Substitutions in a minibinder against a DUF4936 protein

The target was a DUF4936 domain-containing protein from Betaproteobacteria.

Target sequence: MQTLFVYYKLPVTEHDKWRPQVEAFQNELRQKWSGLSTSLMQRPEATPEGIETWMEIYSHEKGVTQEIMDSIAALAIAHGLPPKRMAEFFIPLR

Starting minibinder: SRPAVLRPENLFRYIAEAVLAGDESKGRIVKAAAEEAGELLRRMSPEDLAQLARRIHDRFSPPELEVVRRAGAGVPRFAEAFEAERRRRQ

Predicted starting complex, target first:
Amino acid sequence: MQTLFVYYKLPVTEHDKWRPQVEAFQNELRQKWSGLSTSLMQRPEATPEGIETWMEIYSHEKGVTQEIMDSIAALAIAHGLPPKRMAEFFIPLR
Amino acid sequence: SRPAVLRPENLFRYIAEAVLAGDESKGRIVKAAAEEAGELLRRMSPEDLAQLARRIHDRFSPPELEVVRRAGAGVPRFAEAFEAERRRRQ
């Protein structure tokens, strides 16, 4: 059962600009994909250079499929979200 | 309303860049982008499709426009608006 983690860095000065856009994006994903759960988290502190790290987390009762991952990527493009998004799958510890 | 409205031109830009670069590693995302673009296009009014066609013809190069024509061909109302705009510019 795969969980998708999507993370990226952005300036602290852009936090208020991007937060509502990512939240709206995640709302649309939940409407498109029944049973999809989402969360949005960050590292506790920005770097001394003023850079935040954000983590989007996606889970589904039956696992996040490749189709869902591809949909997330395509819709992120359509929403104009920051382009340097890293994505990794994790499974529960065995 | 959402200020960052879904924009099919962003999807078409991604598709065109990947296709023209011959970047086969992007094939799954290109397919997904084309599918999402089709869904967006089918929900658009005729006026919005005409405006989208004008924006795309204004900003995309001739090779990119051919990629867009092919990628949007499965949505008849978009294909019609896109071709109408091409003819207006001749």

Every structure and every judgment about binding here came from prediction, and none was measured.

The first variant changed the binder's tyrosine 14 to isoleucine, in helix 1, where the tyrosine had rested against the target's Ile77. This substitution was expected to hurt badly, and the binder could no longer be placed on the target with confidence. Isoleucine is hydrophobic but shorter than tyrosine, so the position probably needed the reach or broad face of a ring.

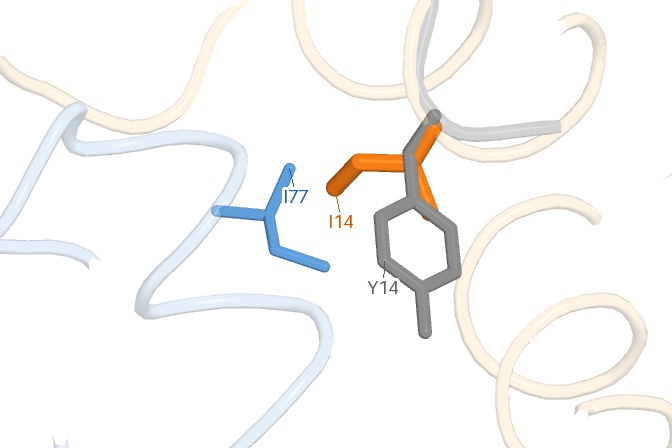
Tyrosine 14 to isoleucine, overlaid on the earlier pose, with the old side chain in gray, the new one in orange and the target's Ile77 in blue. Dashes in these pictures mark polar contacts in a single prediction; some don't hold up in repeat predictions, and the text doesn't count them.

In helix 2, the binder's Arg28 touched the target's Gln66 and formed a salt bridge with its Asp70. Changing arginine 28 to tyrosine was expected to hurt severely. No reliable complex emerged, plausibly because a neutral, rigid ring could neither pair with the aspartate's charge nor bend to fit as arginine did.

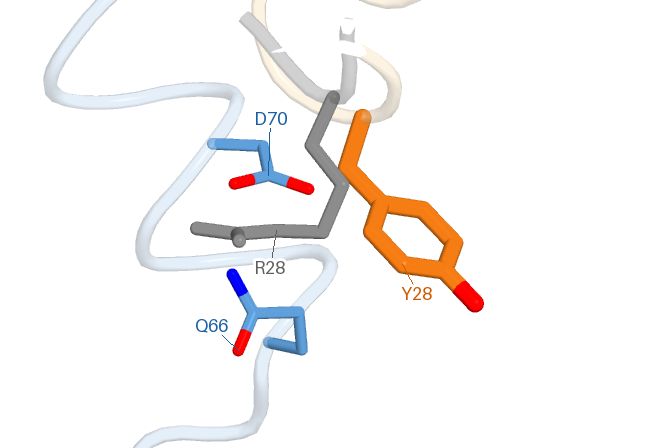
Arginine 28 to tyrosine, beside the target's Gln66 and Asp70.

The next variant combined arginine 7 to lysine, isoleucine 29 to glycine and glutamate 39 to glutamine. Arg7 had shared a backbone hydrogen bond with the target's Ala78, Ile29 had lain against its Asp70 and Ala73, and Glu39 had paired with its Lys32. Together the substitutions were expected to hurt greatly, leaving no dependable binding arrangement. Glycine removes a packing surface and tends to loosen helices, while glutamine gives up a charge, but their effects could not be separated.

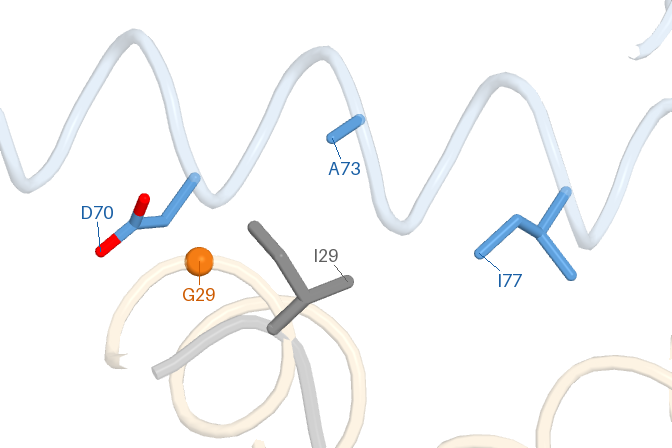
Isoleucine 29 to glycine, overlaid on the earlier pose near the target's Asp70, Ala73 and Ile77.

Arginine 2 to histidine, alanine 4 to tyrosine and tyrosine 14 to valine came together in helix 1. Arg2 had no lasting partner, Ala4 grazed the target's His79, and Tyr14 met its Ile77. This set was also expected to hurt badly, and the binder's placement became uncertain. Losing the ring at position 14 echoed the first variant, although added bulk at position 4 might have contributed.

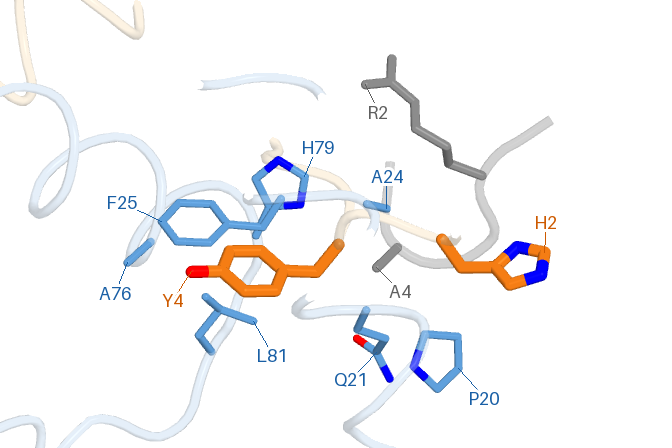
Alanine 4 to tyrosine and arginine 2 to histidine, overlaid on the earlier pose among target residues including Gln21, Phe25 and His79.

Leucine 11 to phenylalanine altered a helix 1 residue nestled among the target's Ala74, Ile77 and Ala78. The exchange was expected to hurt. Phe11 still touched both alanines but lost Ile77, while the binder's Asn10 picked up a contact with the target's Ala78. A flat ring seemed to fit this nonpolar patch less well than leucine's branched tip.

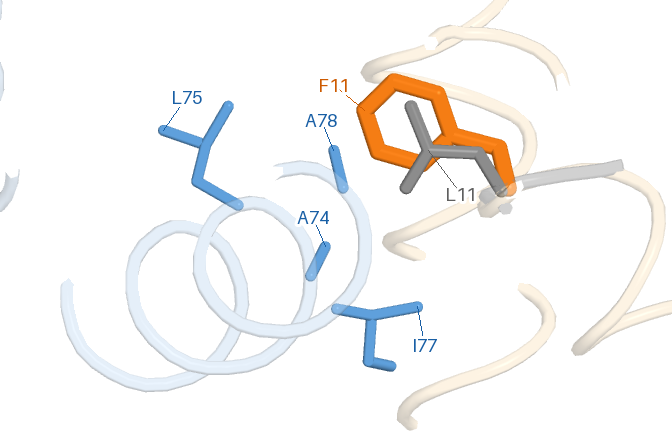
Leucine 11 to phenylalanine, with the target's Ala74, Leu75, Ile77 and Ala78.

At the same patch, another variant changed leucine 11 to lysine. This was expected to hurt far more, and no convincing complex was modelled. The likely cost was putting a charge against nonpolar side chains that could not compensate for its lost contact with water.

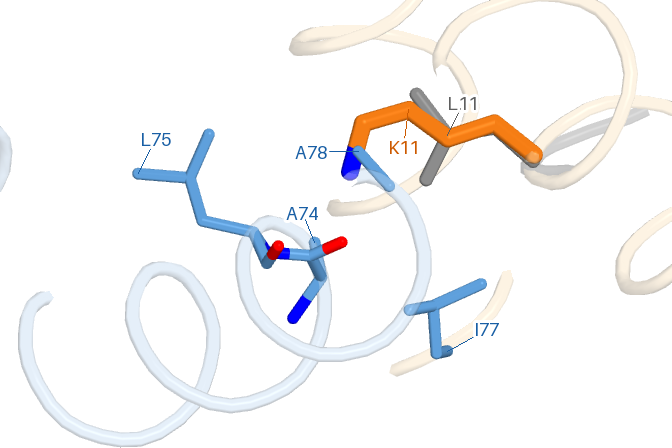
Leucine 11 to lysine, overlaid on the earlier pose beside the target's Ala74, Leu75, Ile77 and Ala78.

The binder's neighboring Asn10 touched the target's Ile77 and hydrogen-bonded to its backbone. Changing asparagine 10 to arginine was expected to help, and this variant replaced the starting design as the running best. Arg10 lay along the target's Ile77, His79 and Gly80 and bonded to the backbone of Ala78. The binder's Arg7 traded its backbone bond with that alanine for packing against it, and gained a salt bridge to the target's Glu28 and a hydrogen bond to its His79. Meanwhile, the binder's Leu6 lost touch with Ala78 and His79. Arginine's length and charge probably suited the end of this target helix, where backbone carbonyls tend to be exposed.

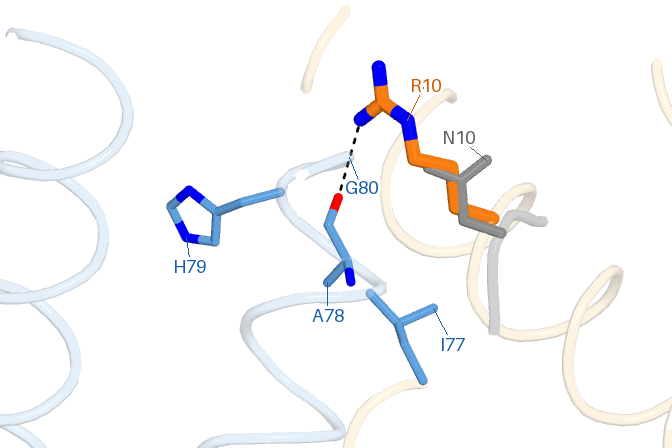
Asparagine 10 to arginine, with the target's Ile77, Ala78, His79 and Gly80.

With Arg10 carried forward, arginine 28 to alanine trimmed the side chain that had met the target's Gln66 and paired with its Asp70. The substitution was expected to hurt. Ala28 only brushed Asp70, and the binder's Arg7 lost its hydrogen bond to the target's His79. Alongside the tyrosine result, this suggested that position 28 benefited from arginine's charge and reach.

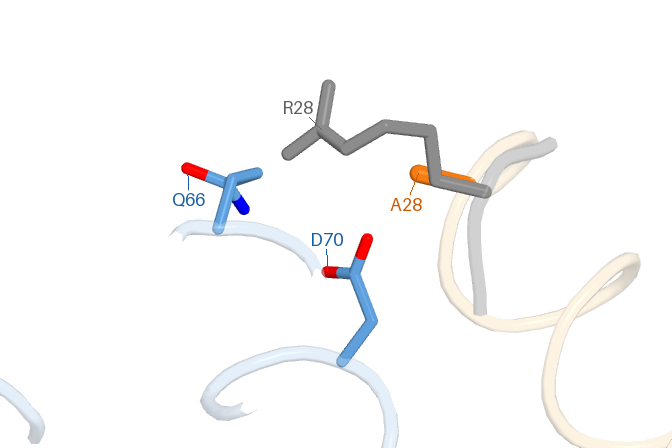
Arginine 28 to alanine, beside the target's Gln66 and Asp70.

Arginine 7 to lysine, arginine 10 to tryptophan and leucine 11 to lysine were then combined. The old residues had together covered the target from Ile77 to Gly80, with Arg7 also reaching its Glu28. The combination was expected to hurt severely and gave no trustworthy placement. Lys11 had been damaging alone and might have sufficed, so little could be learned about the other two.

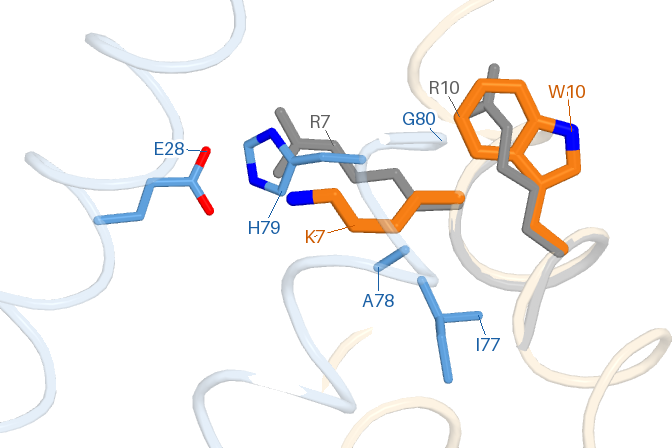
Arginine 10 to tryptophan and arginine 7 to lysine, overlaid on the earlier pose with the target's Glu28 and Ile77 through Gly80.

Valine 19 to isoleucine enlarged a helix 1 residue that made no consistent contact with the target. It was expected neither to help nor to hurt, and was not kept. Ile19 also stayed clear of the interface. The hydrogen bond from the binder's Arg7 to the target's His79 disappeared, suggesting that this bond mattered little.

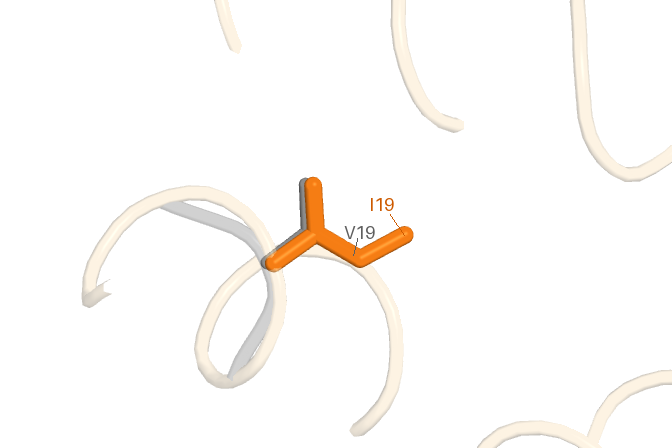
Valine 19 to isoleucine, with no target residue near enough to be drawn.

The following variant carried leucine 11 to isoleucine, alanine 33 to methionine and glutamate 36 to tryptophan. Leu11 had touched the target's Ile77 and Ala78. In helix 2, Ala33 had skimmed the target's Ala74, while Glu36 had paired with its Lys32 and leaned on its Leu75. These substitutions were expected to hurt greatly. Ile11 retained only Ala78, Met33 reached Ala74 and Ile77, and Trp36 spread over the target's Glu28, Lys32, Ala74 and Leu75 while hydrogen-bonding to Ser71. However, the salt bridge was gone, and the binder's Arg10 lost its packing on the target's Ile77, His79 and Gly80. The new bulk may have gained contacts at the expense of more useful ones.

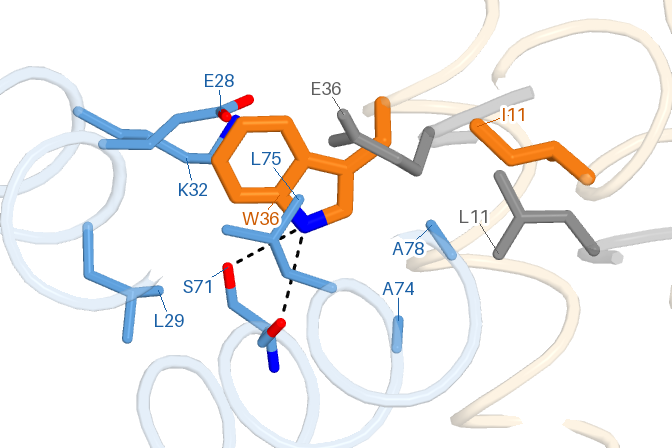
Glutamate 36 to tryptophan and leucine 11 to isoleucine, with target residues including Glu28, Lys32, Ser71 and Ala78.

Farther along helix 2, leucine 40 to arginine replaced a residue with no regular partner on the target. This was expected to help, and Arg40 joined Arg10 in the running best. It formed a salt bridge with the target's Glu28, while the binder's Arg7 lost its hydrogen bond to the target's His79. A long, positive side chain apparently brought an unused position within reach of an acidic neighbor.

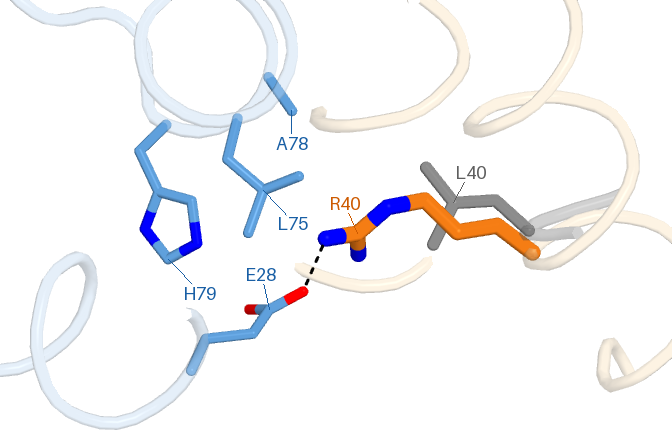
Leucine 40 to arginine, with the target's Glu28, Leu75, Ala78 and His79.

Next came arginine 7 to isoleucine, tyrosine 14 to phenylalanine and arginine 59 to glutamine. Arg7 had paired with the target's Glu28 and touched its Ala78 and His79, Tyr14 had met its Ile77, and Arg59 in helix 3 had no stable contact. The variant was expected to hurt. Ile7 kept only Ala78, Phe14 still met Ile77, and the binder's Arg10 stopped packing against Ala78. Thinner coverage of the target's helix end was a possible cause, though no substitution was isolated.

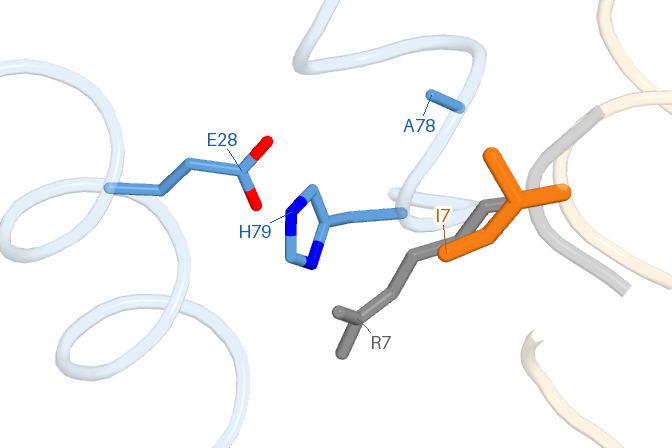
Arginine 7 to isoleucine, near the target's Glu28, Ala78 and His79.

Tyrosine 14 to isoleucine was tried again, removing the ring from the target's Ile77 with the binder's Arg10 and Arg40 now present. Once more it was expected to hurt badly, and the complex could not be modelled reliably. The added arginines apparently could not make up for the tyrosine.

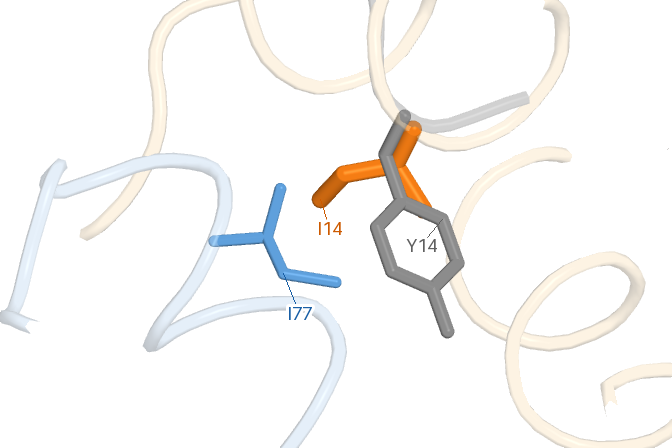
Tyrosine 14 to isoleucine, overlaid on the earlier pose beside the target's Ile77.

Another variant joined proline 3 to glutamate, alanine 33 to valine and leucine 41 to alanine. Of the old residues, only Ala33 had even a light regular contact, with the target's Ala74. The set was expected to hurt greatly. The binder took a different position, with Val33 against Ala74 and the backbone of Glu3 bonded to that of the target's Ala87. The contacts did not reveal which substitution drove the shift.

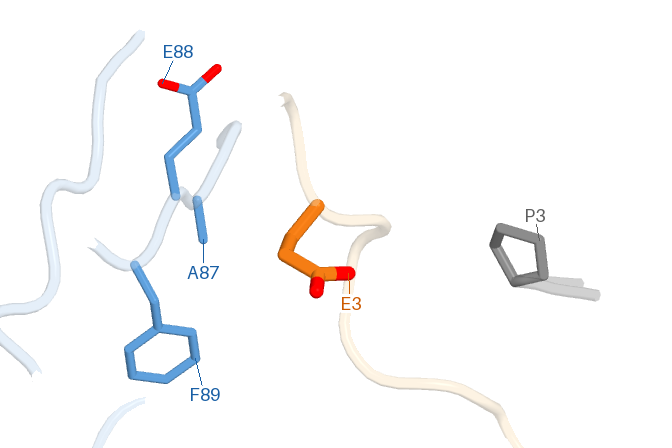
Proline 3 to glutamate, with the old binder overlaid on the new pose near the target's Ala87, Glu88 and Phe89.

Arginine 7 to methionine was combined with proline 8 to valine and proline 63 to glutamate. Arg7 had engaged the target's Glu28, Ala78 and His79, whereas the prolines, in helices 1 and 4, had no lasting contacts. The trio was expected to help, and all three entered the running best. Met7 stayed against Ala78 and His79 without the salt bridge, and Val8 and Glu63 remained off the interface. Flexible packing may have been enough at position 7, since the binder's Arg40 already paired with Glu28. Removing prolines might also have steadied the helices, so the credit could not be assigned.

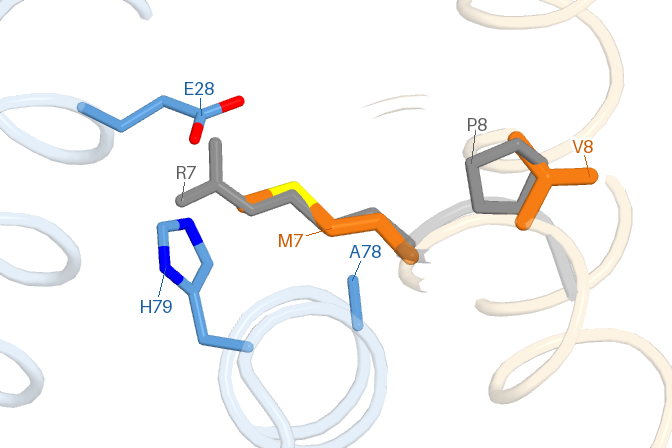
Arginine 7 to methionine and proline 8 to valine, with the target's Glu28, Ala78 and His79.

Tyrosine 14 to tryptophan enlarged the ring facing the target's Ile77. It was expected to make little difference, and tyrosine was retained. Trp14 preserved the contact, although the binder's Arg10 lost its own with Ile77. The position seemed to tolerate another large aromatic much better than a short, branched side chain.

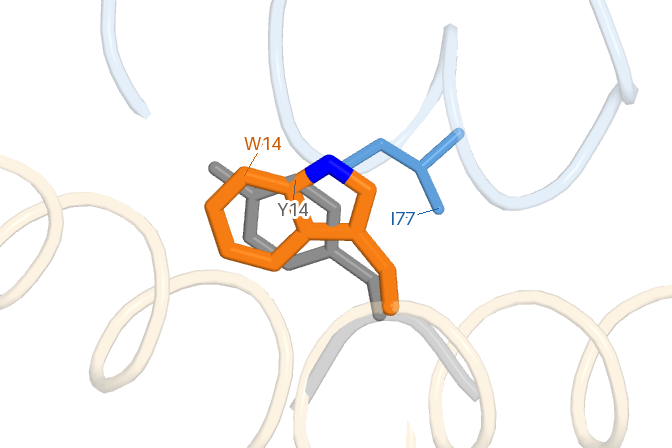
Tyrosine 14 to tryptophan, beside the target's Ile77.

Methionine 7 to arginine, arginine 28 to lysine and arginine 40 to histidine were made together. Met7 had touched the target's Ala78 and His79, while Arg28 and Arg40 had formed salt bridges with its Asp70 and Glu28, respectively. This variant was expected to hurt severely. Arg7 met only Ala78, Lys28 merely grazed the target's Gln66 and Asp70, and His40 scarcely reached its Glu28 and Leu75. Losing both salt bridges was a likely cause, since lysine is shorter than arginine and histidine is shorter still and usually neutral.

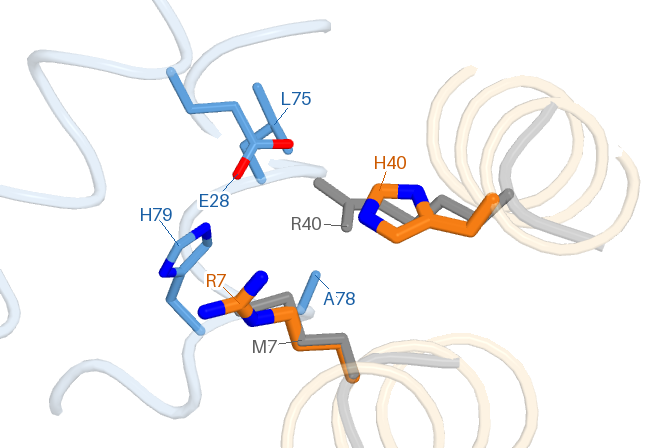
Methionine 7 to arginine and arginine 40 to histidine, with the target's Glu28, Leu75, Ala78 and His79.

The best design overall differed from the start at Met7, Val8, Arg10, Arg40 and Glu63. It was predicted to bind far better, through a confidently modelled interface.

Final sequence: SRPAVLMVERLFRYIAEAVLAGDESKGRIVKAAAEEAGERLRRMSPEDLAQLARRIHDRFSPEELEVVRRAGAGVPRFAEAFEAERRRRQ

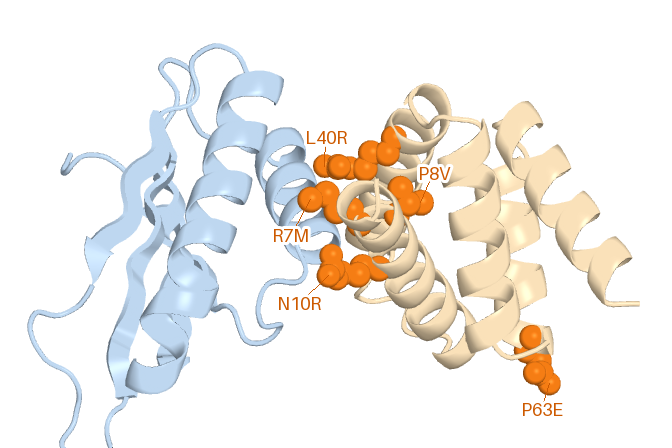
The whole final complex, with the target in pale blue, the binder in pale orange and the side chains that differ from the start as orange spheres.

The predictions favored a binder whose first helix covered the target from Ile77 to Gly80. That meant leucine at position 11, a large aromatic such as tyrosine or tryptophan at 14, arginine at 10 to reach the backbone of the target's Ala78, and a long, flexible side chain such as methionine at 7.

Along the binder's second helix, they favored complementary charges: Arg28 for the target's Asp70, Arg40 for its Glu28, and Glu36 and Glu39 for its Lys32. The binder's Ile29 and Ala32 added packing, although neither they nor the glutamates were tested alone. The predictions disfavored lysine or phenylalanine at 11, short branched residues at 14, and replacing arginine at 28. Glycine at 29 and added bulk at 33 and 36 also looked best avoided, though that evidence came only from combined substitutions.